Biochemist: The target is bacterial DNA ligase, possibly a single domain of it: MFTGLPPIVINAEEIDSPFAGKTVVLTGSLSQMSRDDAKARLVELGAKVAGSVSKKTDLVIAGEAAGSKLAKAQELGIEVIDEAEMLRLLGS

The starting minibinder is: DYKDLILLFKKFKKMIEALEKKNGEKVKEIKRNFERLYKEFNKDMRAVEKERGKLSKEELERLYEKVVDKYDNPLDDIEAELIKIANQ

A model of the two together, with the target as the first chain:
Amino acid sequence: MFTGLPPIVINAEEIDSPFAGKTVVLTGSLSQMSRDDAKARLVELGAKVAGSVSKKTDLVIAGEAAGSKLAKAQELGIEVIDEAEMLRLLGS
Amino acid sequence: DYKDLILLFKKFKKMIEALEKKNGEKVKEIKRNFERLYKEFNKDMRAVEKERGKLSKEELERLYEKVVDKYDNPLDDIEAELIKIANQ
């Protein structure tokens, strides 16, 4: 059940999503998709995917063997979800 | 920031040295990748630092941010692999 989606489209009419307008950081190892694929999906859903954790970060997605970025998120009190929860949100 | 990356590179160098003593064959590829990345990082950092005094504070900070953006994810990948090897 794939739809033939066009290449990345940037416009102001992006649909509502749980990631829209959020600054998101990916860290650790993902098992169900590559980090590059996860970044692409998050961007399609309106997220800004950053390389580092800061006070402006809204969400950290931590895969297996996550290290220093996860620790920083916990120190700053930033919401952390795992890959399973990310996949649930991407599929809903 | 870039100072955190400097510390992480030094930390990972020590971790690789320790793991090499115990599991030399397992760390061979990651050590080679790490050493290549560290050499590139130092080169990029020296290039930015040569611009100190020639650029505004904002321009210099932007150059440092580009270095951070370039190396954050590759270092995260190395960290994940080192943790996996250490847990074997």
């Amino acid at each position: 059940m794939f739809t033939g989606l066009p290449p990345i489209v940037i416009n102001a009419e992006e649909i509502d999503s749980p990631f829209a307008g959020k600054t998101v950081v990916l860290t650790g190892s993902l098992s169900q998709m590559s980090r590059d694929d996860a970044k692409a999906r998050l961007v399609e859903l309106g997220a800004k995917v950053a390389g580092s954790v800061s006070k402006k970060t809204d969400l950290v997605i931590a895969g297996e063997a996550a290290g220093s970025k996860l620790a920083k998120a916990q120190e700053l009190g930033i919401e952390v979800i795992d890959e399973a929860e990310m996949l649930r949100l991407l599929g809903s | 920031d870039y100072k955190d990356l400097i510390l992480l590179f030094k930390k990972f160098k020590k971790m690789i040295e320790a793991l090499e003593k115990k599991n030399g064959e397992k760390v061979k590829e990651i050590k080679r990748n790490f050493e290549r990345l560290y050499k590139e990082f130092n080169k990029d950092m020296r290039a930015v630092e040569k611009e100190r005094g020639k650029l505004s504070k904002e321009e210099l900070e932007r150059l440092y941010e580009k270095v951070v953006d370039k190396y954050d994810n590759p270092l995260d990948d190395i960290e994940a692999e080192l943790i996996k090897i250490a847990n074997q």

Structural biologist: All structures and effects of substitutions here are inferred from computational predictions, not measured.

Biochemist: The first trial changes binder aspartate 77 to threonine and lysine 84 to glutamine. Asp77 forms a salt bridge with target Arg35, while Lys84 hydrogen-bonds to target Ser29 and rests against Ala65. Before I order this, is it predicted to hurt binding?

Structural biologist: Yes, predicted binding suffers, so the starting design remains our reference. The variant cannot be placed reliably on the target. Losing the charge pair with Arg35 may matter, but the two effects can't be separated.

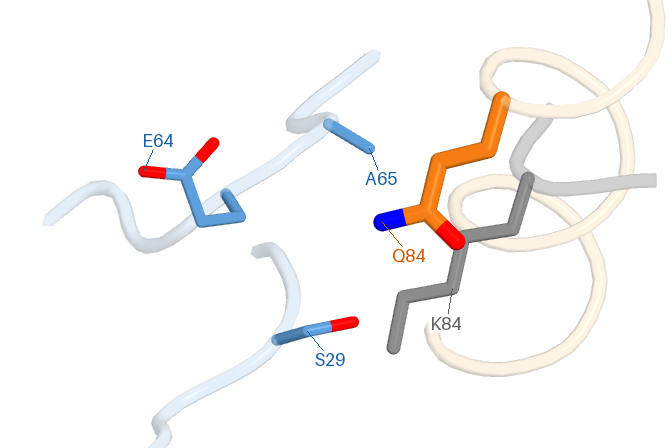
Lysine 84 to glutamine, with the old side chain gray, the new one orange, and target Ser29, Glu64 and Ala65 blue. These views use one predicted model apiece and draw its polar contacts as dashes; the text counts only contacts that most of the models share.

Biochemist: Next are aspartate 77 to glutamate, at that same salt bridge, and isoleucine 83 to phenylalanine, where Ile83 lies against target Ala65. Is it correct to expect this to outperform the reference?

Structural biologist: No, it underperforms, with no dependable model of the complex. Charge is preserved, so the extra length or bulk may be what fits poorly.

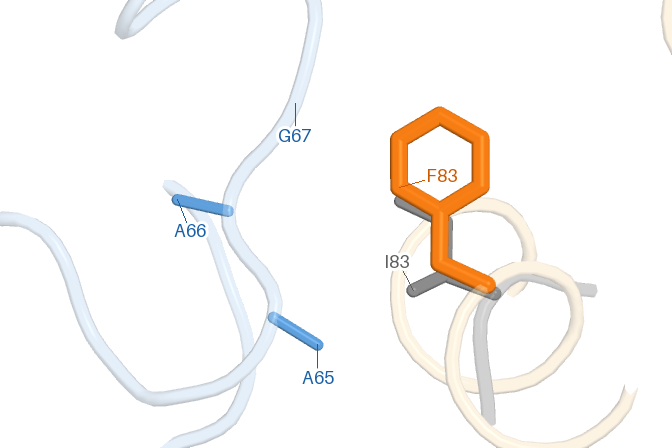
Isoleucine 83 to phenylalanine, beside target Ala65, Ala66 and Gly67.

Biochemist: If we changed only isoleucine 83 to leucine, at that Ala65 contact, would binding suffer?

Structural biologist: Yes, it is predicted to, and the binder's placement becomes uncertain. Leucine matches isoleucine in size and is also hydrophobic, which suggests that side-chain shape matters here.

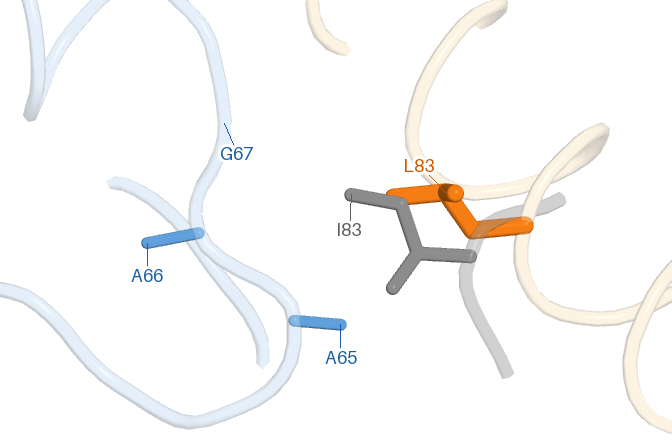
Isoleucine 83 to leucine, beside target Ala65, Ala66 and Gly67.

Biochemist: Binder Asn87, near the end of helix 3, has no consistent target contact. Before I order asparagine 87 to arginine, should I expect it to hurt?

Structural biologist: No, it actually helps predicted binding, and this becomes the reference. Arg87 just grazes target Glu64 and Ala65. A long, positive side chain near that glutamate plausibly adds some attraction.

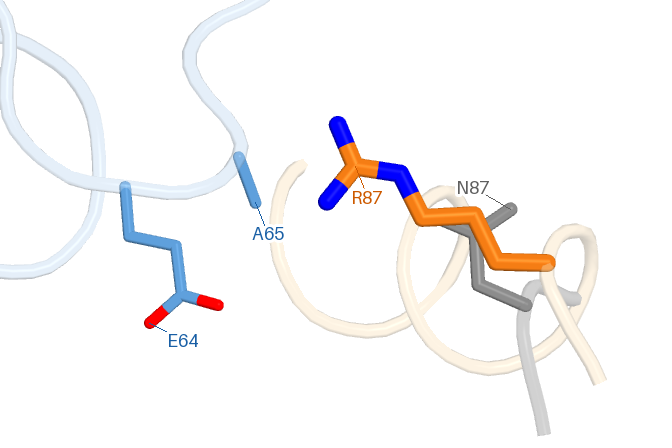
Asparagine 87 to arginine, near target Glu64 and Ala65.

Biochemist: Now take aspartate 1 to tryptophan with glutamate 79 to glutamine. Asp1 makes a backbone hydrogen bond to target Ser52. Glu79 lies against target Gly67 and Ser68, hydrogen-bonding to that serine's backbone and side chain. Does this beat the reference?

Structural biologist: No, it is predicted to fall far behind, without a trustworthy pose. A carboxylate suits the exposed backbone amides at the start of a helix, so neutral glutamine may hold target Ser68 less well. The tryptophan could also contribute.

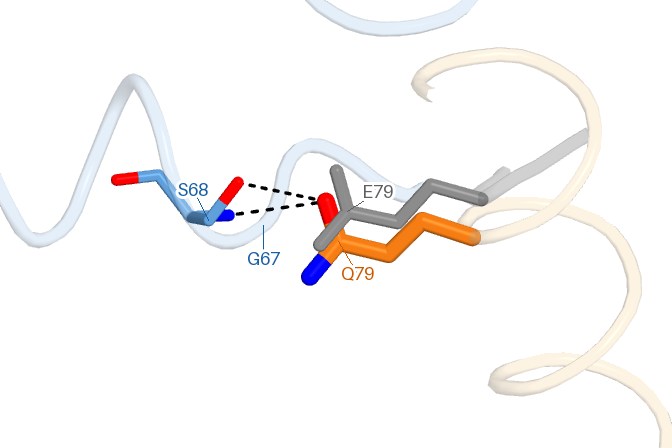
Glutamate 79 to glutamine, beside target Gly67 and Ser68.

Biochemist: In the reference, binder Asp72 touches target Gly51, hydrogen-bonds to the Ser52 backbone and pairs with Lys69. Binder Lys84 still meets Ser29 and Ala65. Would binding suffer with aspartate 72 to leucine and lysine 84 to methionine?

Structural biologist: Yes, severely in the prediction, and no clear docking emerges. Neither hydrophobic replacement can supply the old polar contacts, though I can't apportion the loss.

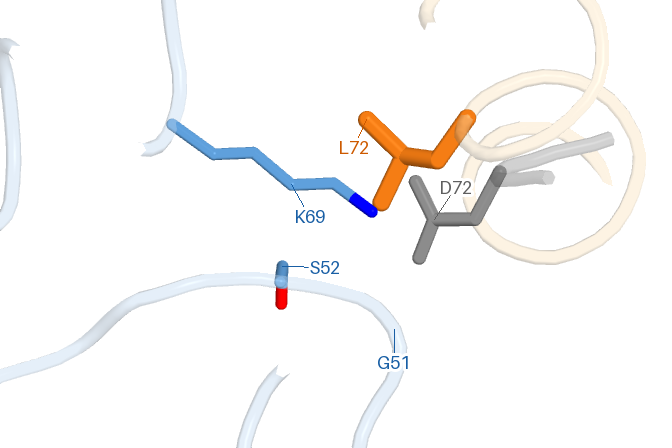
Aspartate 72 to leucine, beside target Gly51, Ser52 and Lys69.

Biochemist: Suppose I order lysine 11 to glutamine with aspartate 72 to asparagine. Lys11, in helix 1, only brushes target Ser68, and Asp72 has those same partners. Does that hurt?

Structural biologist: Yes, predicted binding drops, and the new contacts are unclear. Asparagine cannot form the salt bridge to target Lys69, but this pair doesn't establish that position 72 needs a charge.

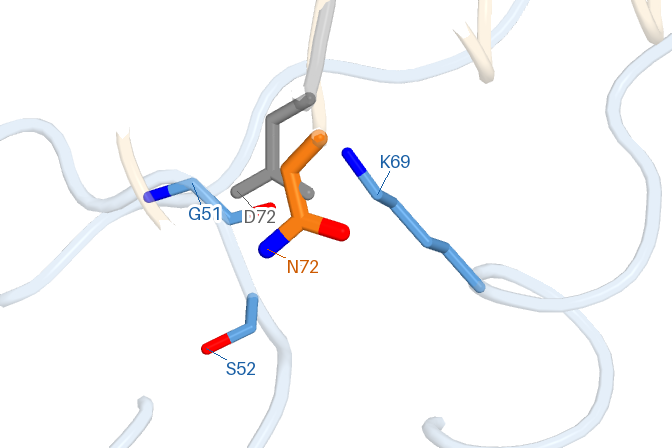
Aspartate 72 to asparagine, beside target Gly51, Ser52 and Lys69.

Biochemist: Binder Ala80 lightly touches target Ser29 and Ala65. Is it fair to expect alanine 80 to leucine to outperform the reference?

Structural biologist: No, it underperforms and has no reliable pose. Helix 3 runs close to two target loops here, probably leaving too little room for leucine.

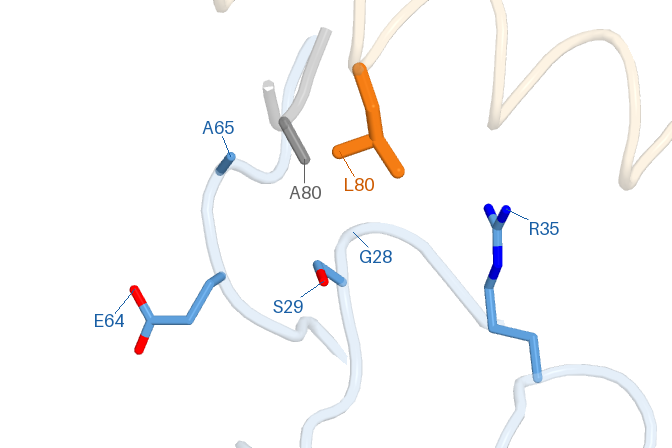
Alanine 80 to leucine, among target Gly28, Ser29, Arg35, Glu64 and Ala65.

Biochemist: What about leucine 8 to isoleucine with glutamate 79 to arginine? Leu8 skims target Ser68, the serine that Glu79 hydrogen-bonds to. Would binding suffer?

Structural biologist: Yes, the predicted loss is large, and the complex is poorly defined. Arginine reverses the charge and replaces a hydrogen-bond acceptor with a donor, a likely mismatch for that backbone. The effect of Ile8 isn't isolated, though.

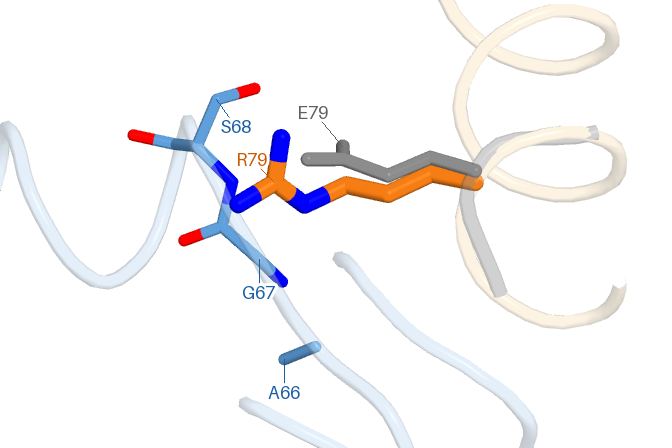
Glutamate 79 to arginine, laid onto the reference pose beside target Ala66, Gly67 and Ser68.

Biochemist: Then comes glutamate 79 to glutamine with isoleucine 83 to glutamate, at the contacts with target Ser68 and Ala65 respectively. Before it goes on the order sheet, does it hurt?

Structural biologist: Yes, predicted binding suffers greatly, with no convincing placement. Moving the acid one helical turn along may weaken the serine hydrogen bonds while also spoiling a hydrophobic contact.

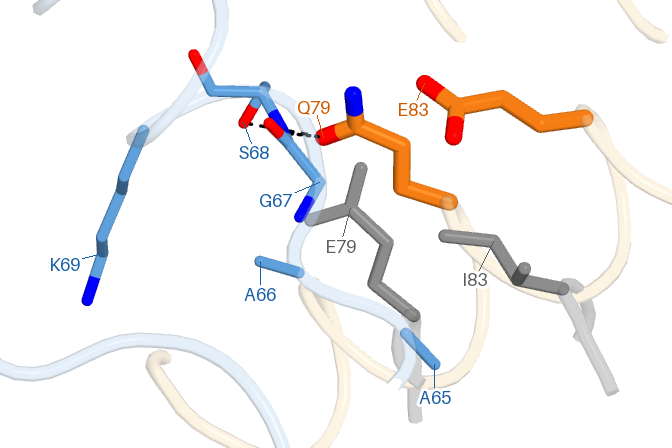
Glutamate 79 to glutamine and isoleucine 83 to glutamate, along target Ala65 through Lys69.

Biochemist: Back at binder Ala80, with its light touch on target Ser29 and Ala65, does alanine 80 to threonine outperform the reference?

Structural biologist: It does in the prediction, and it is carried forward. Thr80 lightly contacts target Gly28 and Glu64 as well as those two, although binder Asp76 loses its packing against target Arg35. Threonine may fill the gap between the loops without crowding them.

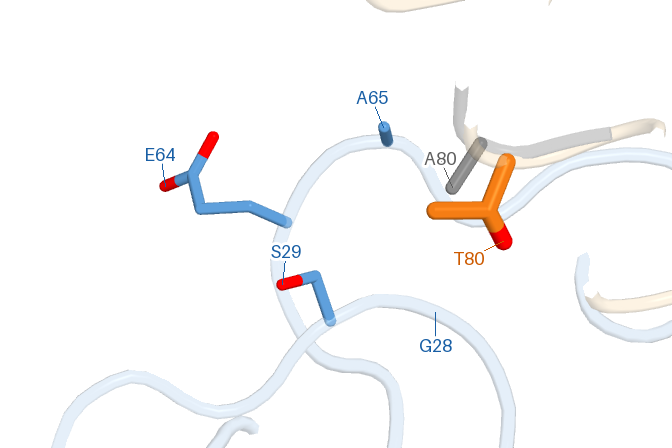
Alanine 80 to threonine, among target Gly28, Ser29, Glu64 and Ala65.

Biochemist: If we then changed threonine 80 to tyrosine, between those same loops, would binding suffer?

Structural biologist: Yes, predicted binding falls sharply, and the pose is uncertain. Together with leucine, this points to a size limit that an aromatic ring far exceeds.

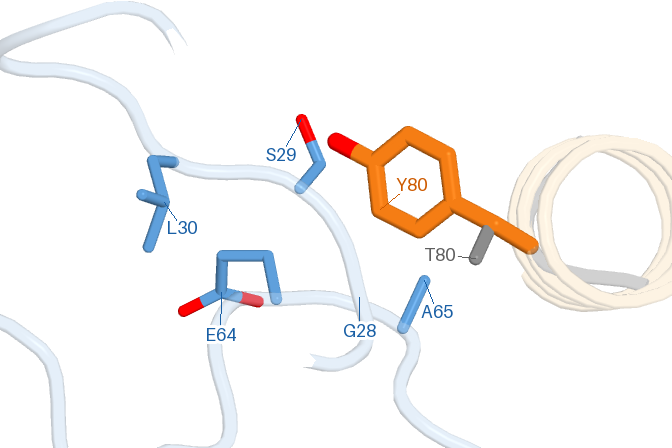
Threonine 80 to tyrosine, laid onto the reference pose among target Gly28, Ser29, Leu30, Glu64 and Ala65.

Biochemist: Consider phenylalanine 34 to tyrosine with asparagine 73 to aspartate. Phe34, in helix 2, has no regular target partner, while Asn73 hydrogen-bonds to target Lys69. Would I be ordering a weaker binder?

Structural biologist: No, predicted binding improves, and both substitutions join the reference. Asp73 forms salt bridges with target Arg35 and Lys39, while Tyr34 gains no lasting contact. Binder Asp72 loses its hydrogen bond to target Ser52, and binder Arg87 loses a salt bridge it had formed with Glu64. Another acid facing this basic patch is the likelier explanation, though it isn't tested alone.

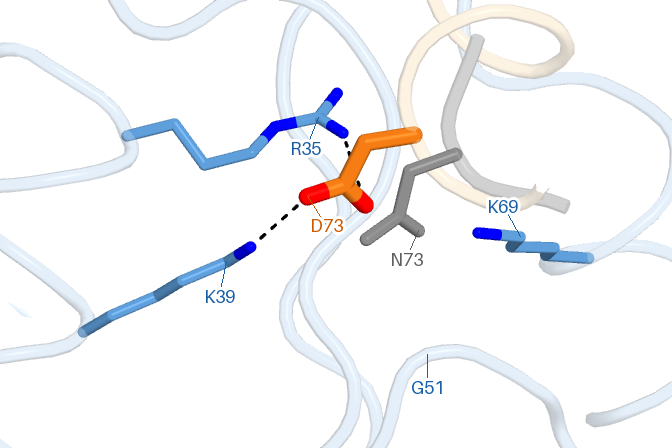
Asparagine 73 to aspartate, near target Arg35, Lys39, Gly51 and Lys69.

Biochemist: Does lysine 22 to arginine with lysine 84 to phenylalanine outperform that reference? Lys22 has no persistent contact, and Lys84 still bonds to target Ser29 and touches Ala65.

Structural biologist: No, it is predicted to do far worse, with no dependable arrangement. I suspect position 84, since it is the one at the interface.

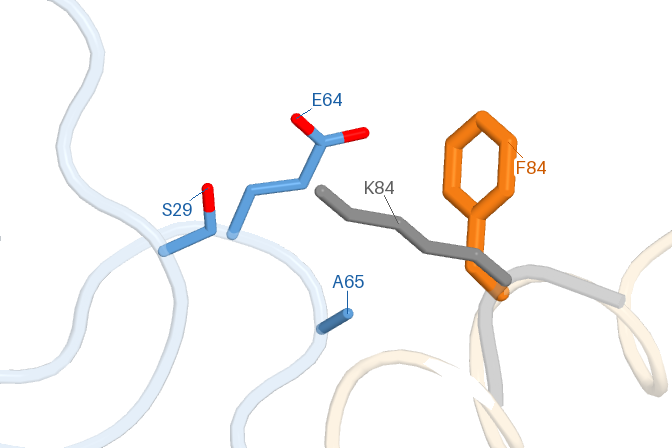
Lysine 84 to phenylalanine in the double variant, laid onto the reference pose near target Ser29, Glu64 and Ala65.

Biochemist: With lysine 84 to phenylalanine alone, at those same contacts, would binding suffer?

Structural biologist: Yes, the predicted loss is again large and the pose unresolved. This substitution is therefore enough to harm the present reference, perhaps because this design relies on the hydrogen bond to target Ser29.

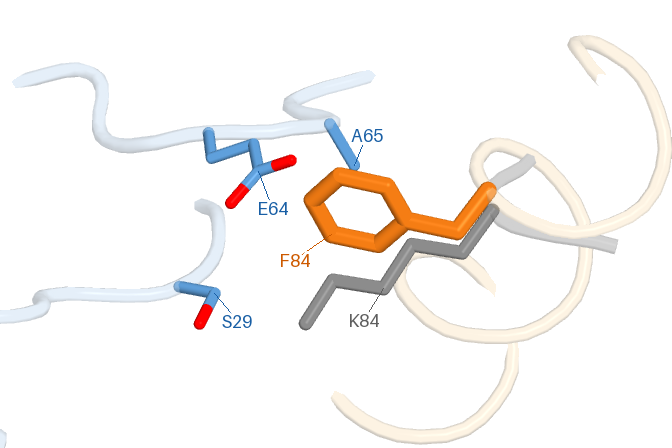
Lysine 84 to phenylalanine alone, laid onto the reference pose near target Ser29, Glu64 and Ala65.

Biochemist: Binder Asp72 now only rests against target Gly51. Before I order aspartate 72 to glutamine, does it hurt?

Structural biologist: Yes, predicted binding is much weaker. There is no reliable structure to inspect, but a longer side chain may be hard to fit so near the target's backbone.

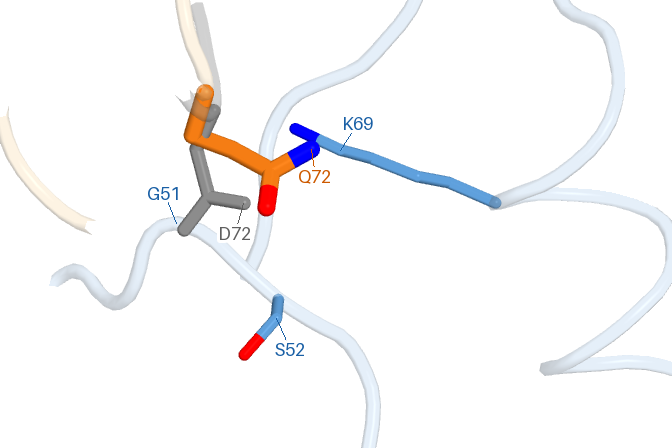
Aspartate 72 to glutamine, laid onto the reference pose beside target Gly51, Ser52 and Lys69.

Biochemist: Next, aspartate 69 to glutamate comes with aspartate 72 to alanine. Binder Asp69 has no stable contact, and Asp72 sits against target Gly51. Is it correct to expect this to outperform the reference?

Structural biologist: Yes, it does, and both are kept. Binder Glu69 hydrogen-bonds to the target's Gly51 backbone and to Ser52, while Ala72 nestles against both residues. Longer reach at 69 and less bulk at 72 may suit this loop, but neither can take sole credit.

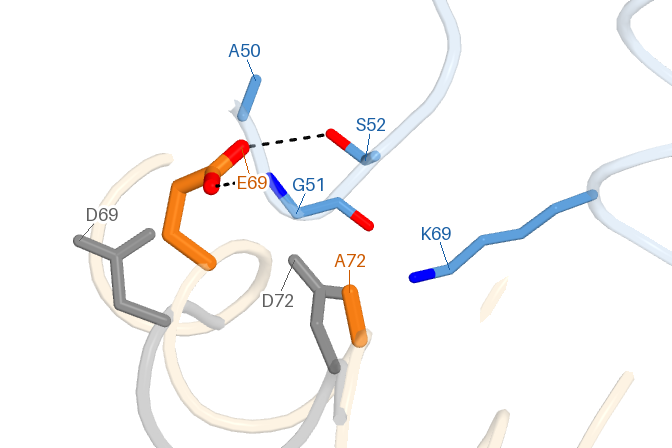
Aspartate 69 to glutamate and aspartate 72 to alanine, near target Ala50, Gly51, Ser52 and Lys69.

Biochemist: In this reference, binder Lys84 retains its contacts with target Ser29 and Ala65. If lysine 84 to phenylalanine were made now, would binding suffer?

Structural biologist: No, predicted binding would hold steady, and the reference keeps lysine. Phe84 lies against target Ser29, Glu64 and Ala65 without the hydrogen bond. The substitutions at 69 and 72 may anchor the helix well enough to tolerate a previously damaging change.

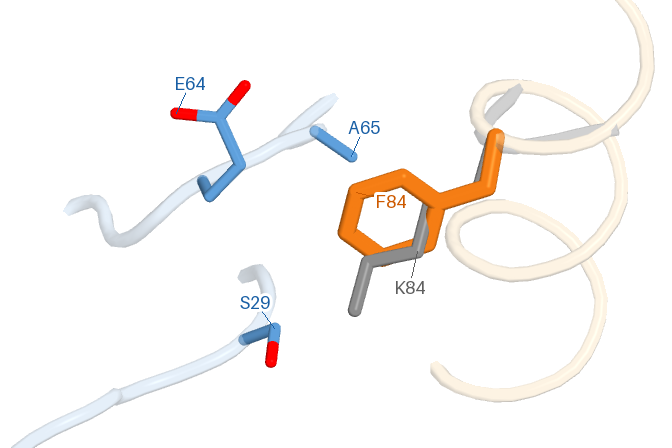
Lysine 84 to phenylalanine, beside target Ser29, Glu64 and Ala65.

Biochemist: Binder Lys22, in helix 1, still lacks a regular target partner. If I order lysine 22 to arginine alone, does it hurt?

Structural biologist: No, it is predicted to be essentially neutral, so the reference stands. Arg22 keeps the charge and likewise finds no consistent partner, which probably explains the indifference.

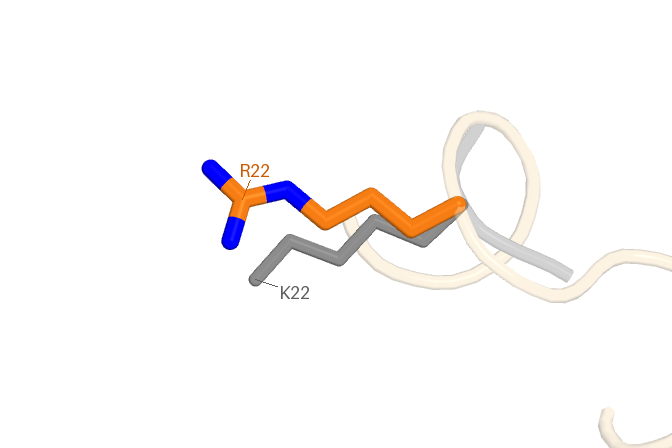
Lysine 22 to arginine, with no target residue close enough to be drawn.

Biochemist: Which design comes out best overall?

Structural biologist: The one carrying Tyr34, Glu69, Ala72, Asp73, Thr80 and Arg87. It is predicted to bind far better than the start, and its interface is modelled with confidence.

Its sequence is: DYKDLILLFKKFKKMIEALEKKNGEKVKEIKRNYERLYKEFNKDMRAVEKERGKLSKEELERLYEKVVEKYADPLDDIETELIKIARQ

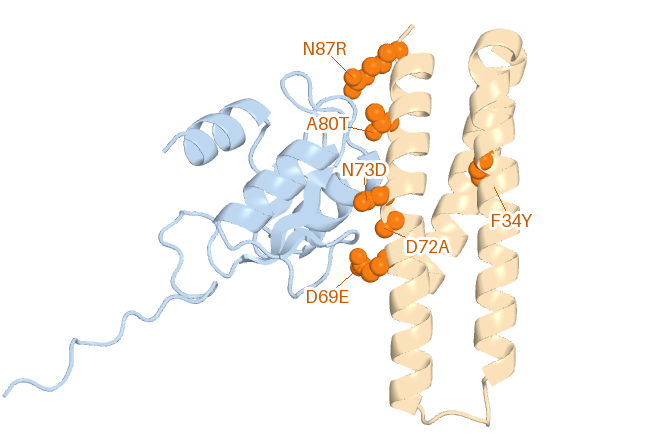
The final complex, with the target pale blue, the binder pale orange, and side chains that differ from the start as orange spheres.

Biochemist: So what does this target want from a binder?

Structural biologist: The predictions favor an acidic face on helix 3, directed at the target's basic residues. In the final model, binder Asp73, Asp76 and Asp77 form salt bridges with target Arg35, and Asp73 now also pairs with target Lys69 instead of Lys39. Asp76 hydrogen-bonds to target Thr27 and the Gly28 backbone. Binder Glu79 holds target Ser68, and binder Glu69 reaches target Gly51 and Ser52.

Where the helix approaches the target's loops, they favor small residues: alanine at 72 and threonine at 80, which ends up hydrogen-bonded to the backbone of target Ala65. Binder Ile83 and Lys84 rest against that same alanine, with Lys84 also bonding to target Ser29, and arginine helps nearby at 87. From helix 1, Asp4 pairs with target Lys72 and Leu8 touches target Ser68.

The predictions argue against bulk at 80, glutamine at 72 and even a conservative replacement of Ile83. Every variant replacing Asp77 or Glu79 also loses ground, though always alongside another substitution. Phenylalanine at 84 is tolerated only with Glu69 and Ala72 in place, so lysine is the safer choice there.